# Side-chain chemistry of a minibinder against a DUF3168 protein

An arginine projects from a helix of the target, a DUF3168 domain-containing protein from Alphaproteobacteria, placing a positive charge in a site rich in leucines. Facing it is a 66-residue minibinder. All structures and binding effects described here come from computation, not from measurement.

Target sequence: MGKIERWIRQKLGSAVAAGSGEWAASPPSNFGQPIYKFADGSMTLTLSELGFSYDGPTPGIERRYDEVEALELAPLENIMRLRGDLNAPITIGVIIRGASVPVEMRWPLRVYSNVATVLDRIVRELA

Starting binder: MSLVKFILYLTNKKTGEKEIKIVIIDMNLFPNVKESDEGELIQILADALALEEKKKGYDVEVEIRV

Modelled complex:
Amino acid sequence: MGKIERWIRQKLGSAVAAGSGEWAASPPSNFGQPIYKFADGSMTLTLSELGFSYDGPTPGIERRYDEVEALELAPLENIMRLRGDLNAPITIGVIIRGASVPVEMRWPLRVYSNVATVLDRIVRELA
Amino acid sequence: MSLVKFILYLTNKKTGEKEIKIVIIDMNLFPNVKESDEGELIQILADALALEEKKKGYDVEVEIRV
């Protein structure tokens, strides 16, 4: 088990146990083995060994982790502005190496902190 | 009590220097949150605080006191 997969399973285990996403069982893709999937009526997020895919209200993203320069994470004030509505959408920017404009993802606040924490470390330290 | 204390144990990754930062948040700022969701919201706030400090170059451990 690689370090990215171990990190994903370690961090998201309680979320999956609570029914927030599921462990993926799909065949390998160009991003290797899919590991974690979250889907609701508005968006789908898949985390794989080498990259991730997002399909939601903003244009879809399919990127290897090593193509990502950084995540533009929601400031605390933006989270506070949601007034504790765990279903409210929160925006995350994805800064792509060599691109001038971040691409955006929107997640429910309930899912945001776990997935943001997972992706932030992957992009900064593990990829 | 409605006050939640977040104790951030910071280690500067470049220098190894350690410091402690304390943030207090009044849960009355979230009047529509169910009691069953309050623990989840507190953890979300802890994670957000930690992510802000990690962006500044710290390793972060958060202790939550209610």
């Amino acid at each position: 088990m690689g370090k990215i997969e171990r990190w994903i399973r370690q961090k998201l285990g309680s979320a999956v146990a609570a029914g927030s996403g599921e462990w993926a069982a799909s065949p390998p893709s160009n991003f290797g083995q899919p590991i974690y999937k979250f889907a609701d009526g508005s968006m789908t997020l898949t985390l794989s060994e080498l990259g991730f895919s997002y399909d939601g209200p903003t244009p879809g993203i399919e990127r290897r982790y090593d193509e990502v320069e950084a995540l533009e994470l929601a400031p605390l004030e933006n989270i506070m502005r949601l007034r504790g509505d765990l279903n409210a959408p929160i925006t995350i920017g994805v800064i792509i190496r060599g691109a001038s404009v971040p691409v955006e993802m929107r997640w429910p606040l309930r899912v945001y902190s776990n997935v943001a924490t997972v992706l932030d470390r992957i992009v900064r330290e593990l990829a | 009590m409605s006050l939640v204390k977040f104790i951030l144990y910071l280690t500067n990754k470049k220098t190894g220097e350690k410091e402690i930062k304390i943030v207090i948040i009044d849960m009355n700022l979230f009047p529509n949150v169910k009691e069953s969701d309050e623990g989840e919201l507190i953890q979300i706030l802890a994670d957000a605080l930690a992510l802000e400090e990690k962006k500044k170059g710290y390793d972060v451990e958060v202790e939550i006191r209610v």

That arginine is target R110, which pairs with D37 and E40 on the binder's first helix. The same helix lies across target L73, L76, L86 and L109, while the preceding binder loop meets target M80, R83 and G84. Each variant is made from, and compared with, the working design, meaning the best one so far.

## A48M

Binder A48, on the helix, only grazes target L76 and I79. With A48M in place, predicted binding is about the same as for the working design. Methionine reaches target Y112 and S113, and binder L51 meets target A116, but the added contact brings no evident benefit. Alanine stays.

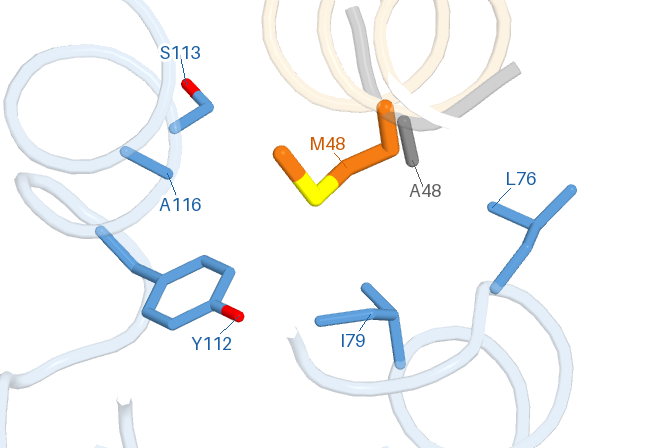
A48M near target L76, I79, Y112 and S113, with the old side chain gray, the new one orange and target residues blue. The close-ups each come from a single predicted structure, whose polar contacts are dashed; the text goes by what most predictions agree on, which may be fewer bonds.

## D47Y

One step back on the helix, binder D47 hydrogen-bonds to target S113. In silico, D47Y should lower affinity. Tyrosine trades that bond for one to the backbone of target T117 and rests against Y112 and T117. The bulky ring may be awkward to accommodate, and it is not kept.

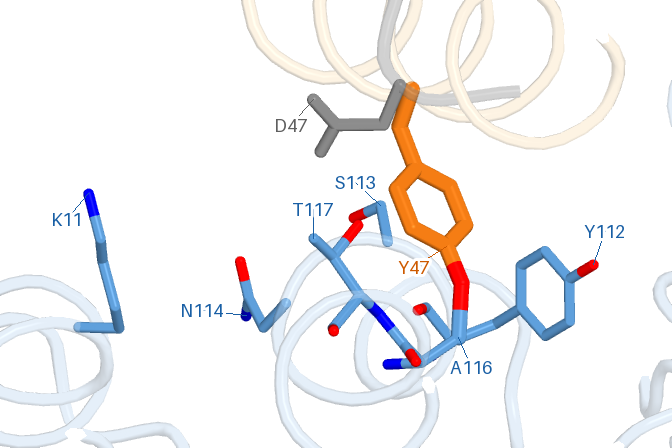
D47Y beside target Y112, S113 and T117.

## E52Q

Binder E52 reaches from the helix to hydrogen-bond with the backbone of target L76. Per the model, E52Q probably leaves recognition intact. Glutamine hardly contacts L76, which suggests that the original bond contributes little overall. The working design is unchanged.

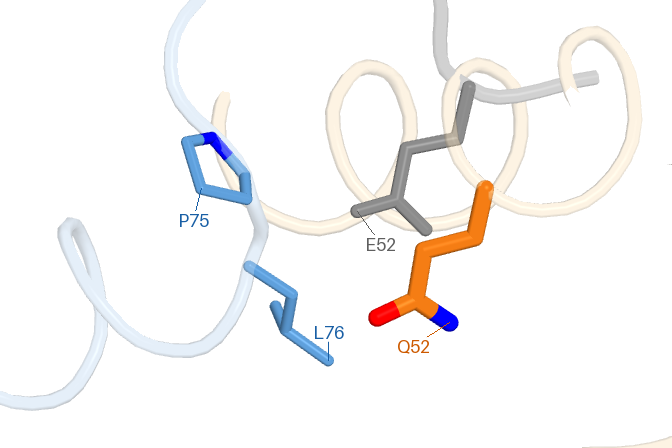
E52Q beside target P75 and L76.

## L51D

Binder L51, also helical, lies against target L73. The L51D variant is predicted to be on par with the working design. Aspartate largely gives up L73, while binder I44 and A48 settle against target I79 and L76, respectively, perhaps in compensation. Leucine is retained.

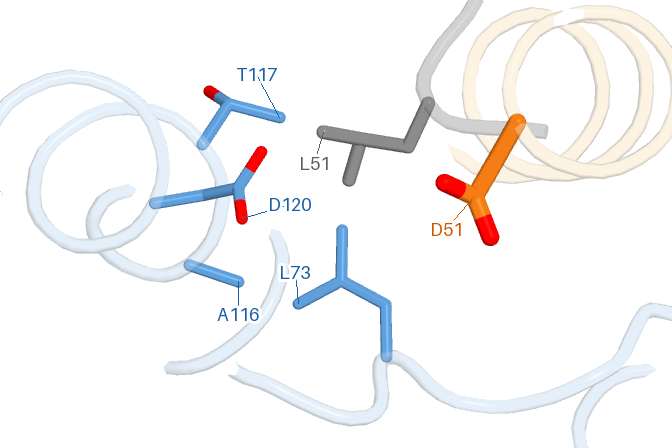
L51D among target L73, A116, T117 and D120.

## D47S

D47S shortens the binder side chain that hydrogen-bonds to target S113 and removes its charge. When introduced, it has no appreciable effect on computed binding. Serine finds no lasting partner, but binder E40 now bonds to S113, and binder I44 and A48 gain packing. The aspartate thus seems replaceable, although it stays.

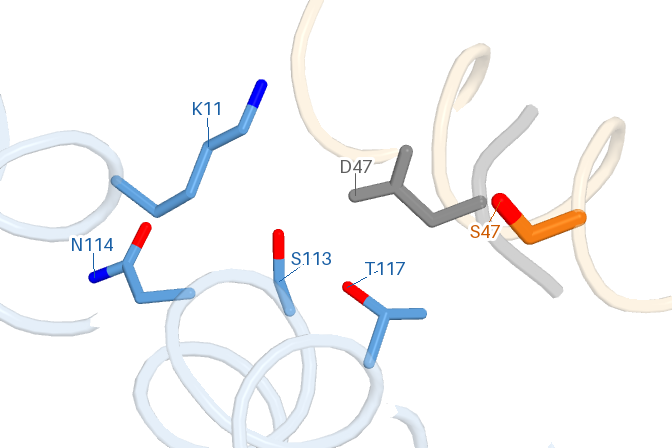
D47S near target S113, N114 and T117.

## D37Y

Binder D37, early in the helix, touches target L86 and forms a salt bridge with R110. The D37Y variant is predicted to bind far less strongly than the working design. No reliable bound arrangement emerges, so its contacts cannot be read. Exchanging the charge partner of R110 for a large neutral ring is a plausible cause, and the mutation is dropped.

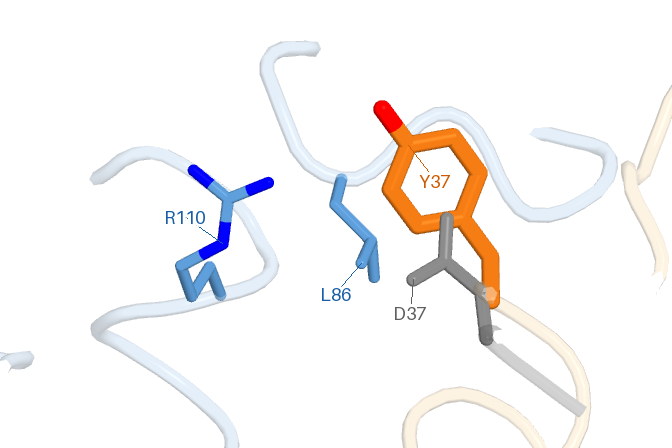
D37Y with target L86 and R110.

## D37W

D37W puts a different aromatic in place of the same binder aspartate, next to target L86 and R110. With it, modelled binding is weaker. Tryptophan still touches L86, but the salt bridge goes, as does the packing of binder E40 against R110. Both aromatic variants point to a preference for an acid, and D37 stays.

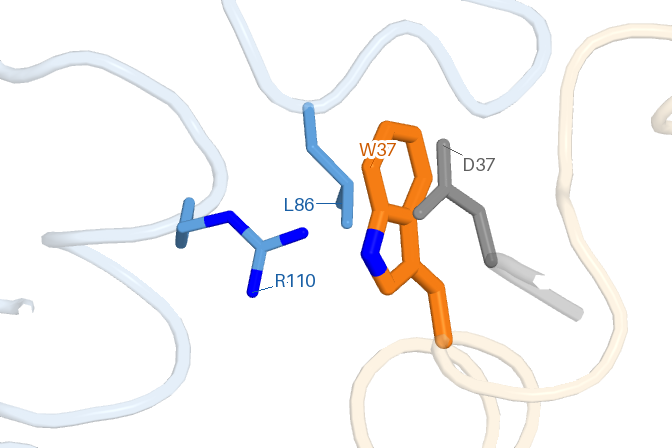
D37W with target L86 and R110.

## E40R

A turn along the helix, binder E40 lies against target L86 and makes its own salt bridge to R110. In silico, E40R should reduce affinity. The new arginine touches target L86, R110 and S113, but it brings two positive charges together, and the binder shifts position. Repulsion replacing attraction is the likely cost, so E40 is kept.

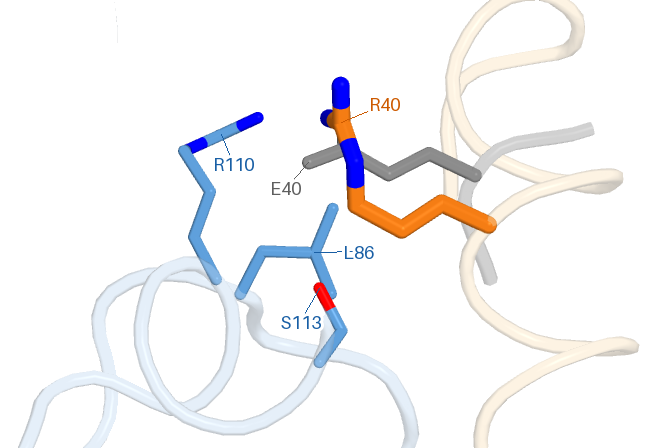
E40R near target L86, R110 and S113.

## L45G

Binder L45, in mid-helix, makes only glancing contact with target L76, I79 and M80. Per the model, L45G probably impairs recognition severely, and the binder can no longer be placed with confidence. Glycine removes hydrophobic bulk and tends to destabilize helices, so leucine may be supporting the binder's own fold. It is retained.

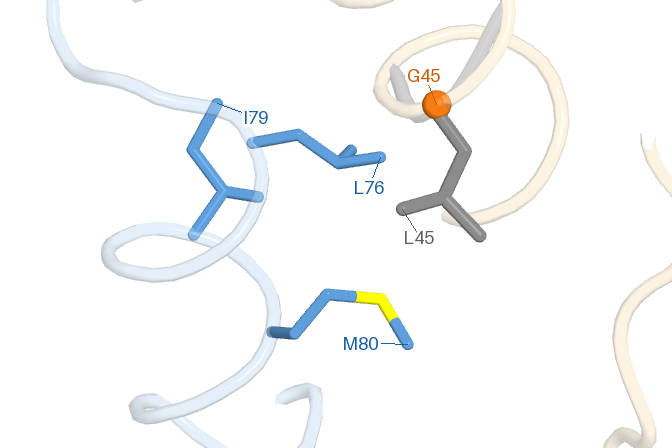
L45G, laid onto the earlier design's pose, near target L76, I79 and M80.

## D37E

D37E adds a methylene to the binder acid that contacts target L86 and R110. This variant is predicted to bind more tightly and becomes the working design. Glutamate keeps both interactions. In the binder loop, P31 now touches target R83, while N32 makes a backbone-to-backbone hydrogen bond with R83 and meets target D85. Binder L41 leaves target G84. The longer acid may preserve the salt bridge while letting the loop settle.

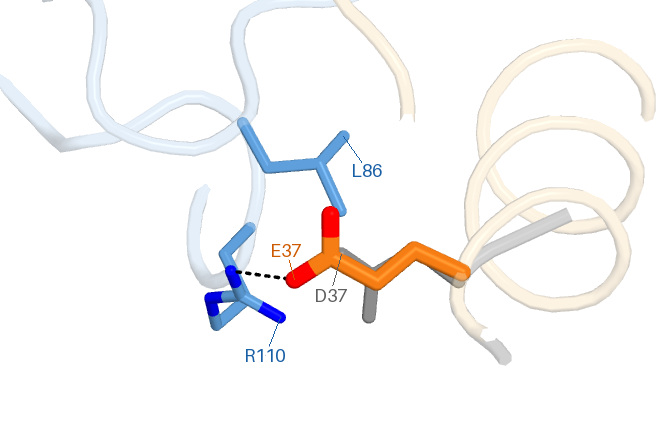
D37E with target L86 and R110.

## A48Q on the D37E design

Binder A48 still only brushes target L76 and I79. Introducing A48Q leaves predicted binding about where it was. Glutamine packs against both and hydrogen-bonds to target Y112 and the A74 backbone. However, binder K13 loses its salt bridge to target E125, and binder D47 loses target S113. Gains and losses may cancel, and the variant is not carried forward.

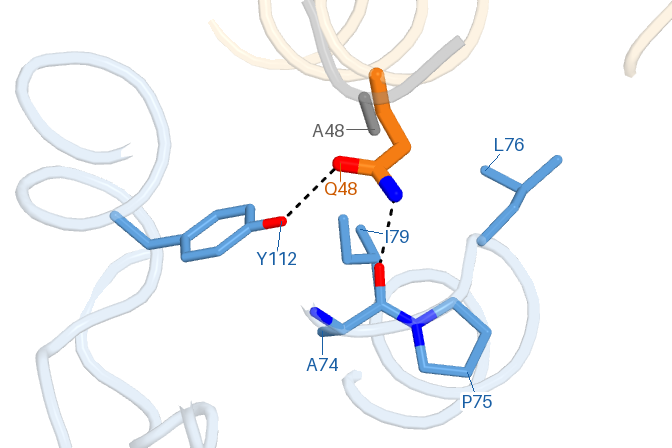
A48Q among target A74, L76, I79 and Y112.

## L51R

In the working design, binder L51 contacts target L73, A116 and D120. The L51R variant is expected to bind far less strongly. Arginine keeps L73 but leaves the other two and hydrogen-bonds to target Y112. Binder K13 and D47 again lose their partners. Since aspartate is tolerated here in the starting design, the trouble may be arginine's length or charge more than the loss of leucine. L51 stays.

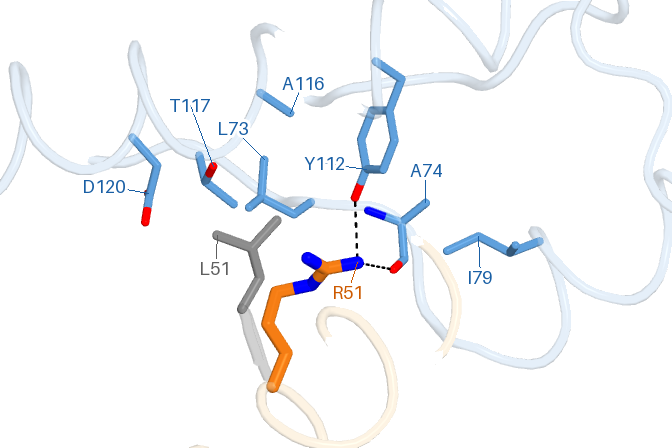
L51R among target L73, Y112, A116 and D120.

## K55R

Binder K55, late in the helix, has no persistent contact with the target. With K55R in place, predicted binding is stronger. Arginine forms a salt bridge with target D120, hydrogen-bonds to the L71 backbone, and lies against L73 and R124. Its broad guanidinium group can serve several partners at once, which apparently outweighs the nearby positive charge of R124. The working design is now D37E/K55R.

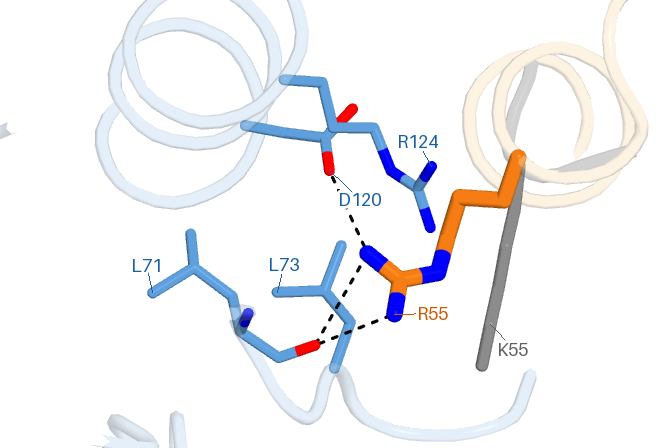
K55R among target L71, L73, D120 and R124.

## R55D

R55D reverses the charge of the binder residue that links target D120 and L71. In silico, it should lower affinity sharply. Aspartate merely skims target R124, and binder P31 and N32 lose their hold on target R83. A short acid probably cannot span this site and would be repelled by D120. R55 is kept.

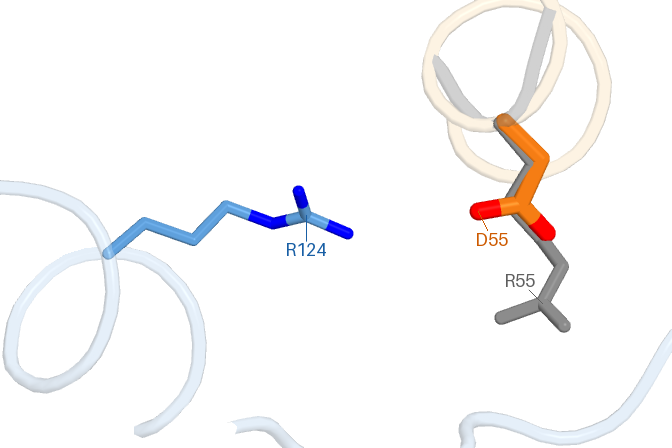
R55D near target R124, with the old binder laid onto the new pose.

## N32L

Binder N32, in the loop, touches target R83, G84 and D85 and shares a backbone hydrogen bond with R83. Per the model, N32L probably preserves recognition. Leucine keeps that bond and the R83 and D85 contacts, and binder V33 adds a backbone bond to G84. Main-chain pairing plausibly makes the side chain secondary. N32 remains.

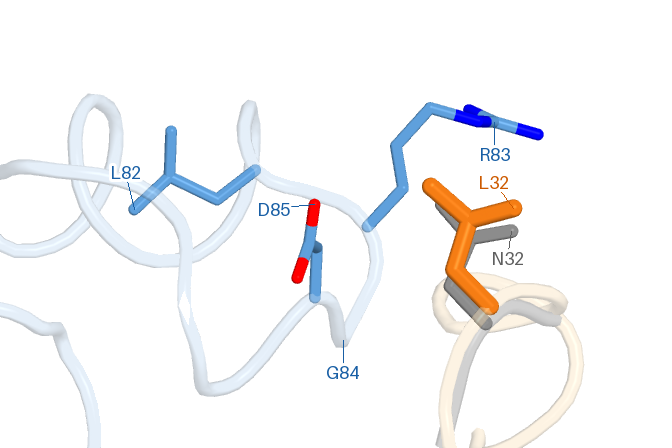
N32L beside target L82, R83, G84 and D85.

## L49A

Binder L49 projects from the helix onto target L76. The L49A variant is computed to be roughly level with the working design. Alanine scarcely reaches L76, and binder P31 and N32 lose target R83, but binder L45 meets L76 and binder I25 meets target M80. This repacking may cover the loss. The mutation is not adopted.

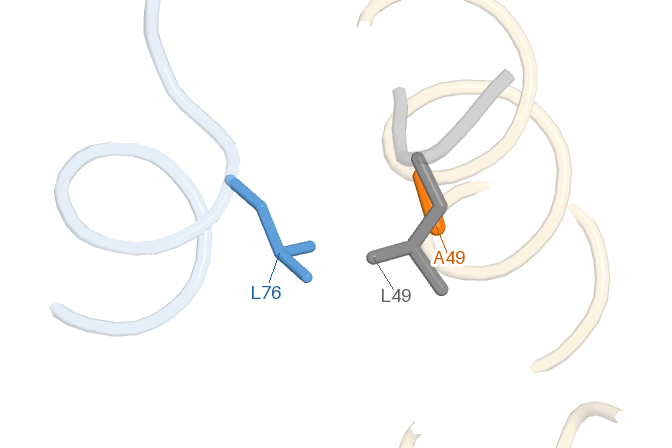
L49A beside target L76.

## A48Q on the D37E/K55R design

Binder A48, in faint contact with target L76 and I79, is now mutated with R55 present. Introduced into this binder, A48Q improves predicted binding and joins the working design. Glutamine again packs against both residues and bonds to the target A74 backbone. It lacks the earlier bond to Y112, but nothing is lost elsewhere, which may explain the difference. A mutation's value can depend on its background.

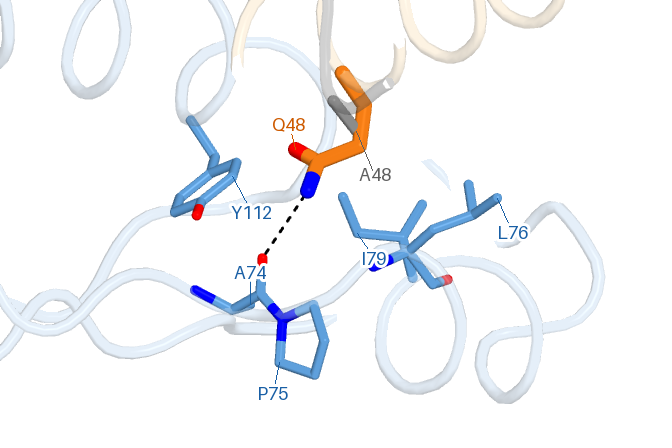
A48Q near target A74, P75, L76 and I79.

## L41N

Binder L41, on the helix, now rests on target L86. The L41N variant is predicted to bind much less strongly. Asparagine touches target G84 instead, while binder F30 loses G84, P31 loses target R83, and N32 loses its backbone bond. A small polar amide probably suits this hydrophobic spot poorly, so leucine stays.

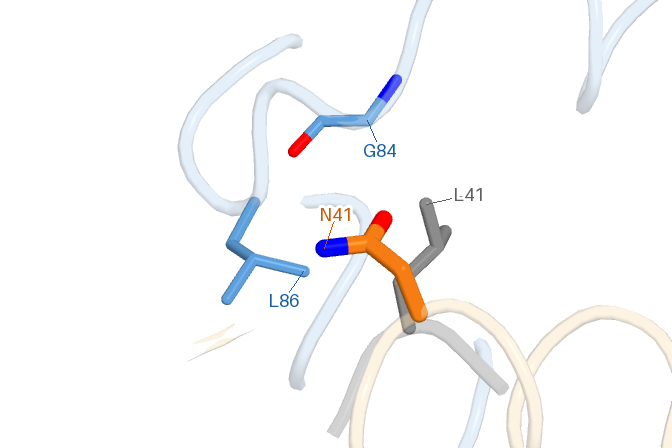
L41N near target G84 and L86.

## P31T

Binder P31, in the loop, leans on target R83. With P31T in place, modelled binding is about the same. Threonine makes a backbone hydrogen bond with R83, while binder N32 bonds to the target L82 backbone and leaves G84. The loop seems to exchange one set of contacts for a comparable one, and proline remains.

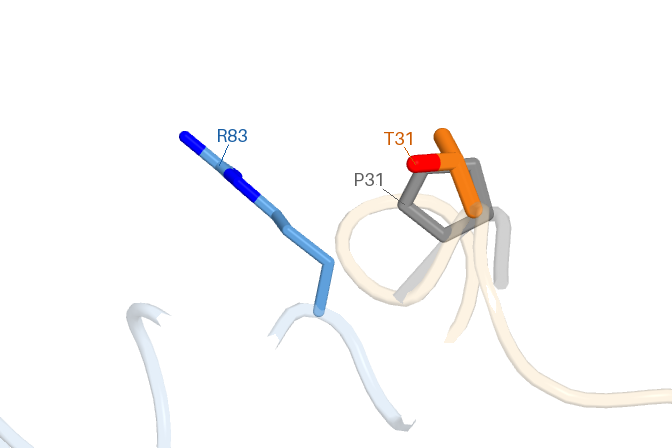
P31T beside target R83.

## D37E/A48Q/K55R

The best design overall is D37E/A48Q/K55R. It is predicted to bind far better than the starting binder, with a confidently modelled interface.

Final binder: MSLVKFILYLTNKKTGEKEIKIVIIDMNLFPNVKESEEGELIQILADQLALEEKRKGYDVEVEIRV

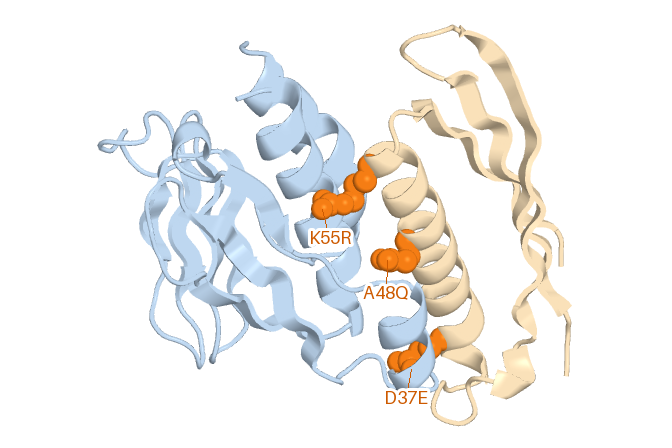
The whole final complex, with the target pale blue, the binder pale orange and the D37E/A48Q/K55R side chains as orange spheres.

## What the target wants from a binder

The predictions favor a helix with charged anchors on either side of a largely hydrophobic face. Binder positions 37 and 40 call for acids to pair with target R110, with glutamate preferred at 37. Position 55 calls for arginine, which reaches target D120 and the L71 backbone. Between them, binder L41, I44 and L51 cover target leucines, and L45 probably supports the fold. Glutamine at 48 adds packing and a bond to the target A74 backbone, though its predicted benefit appears only with R55 present.

The binder loop along target R83 to D85 accepts the mutations tried at 31 and 32, and the helix tolerates D47S, L49A, L51D and E52Q individually. The predictions argue against aromatics at 37, tyrosine at 47, charge reversal at 40 or 55, asparagine at 41, glycine at 45 and arginine at 51.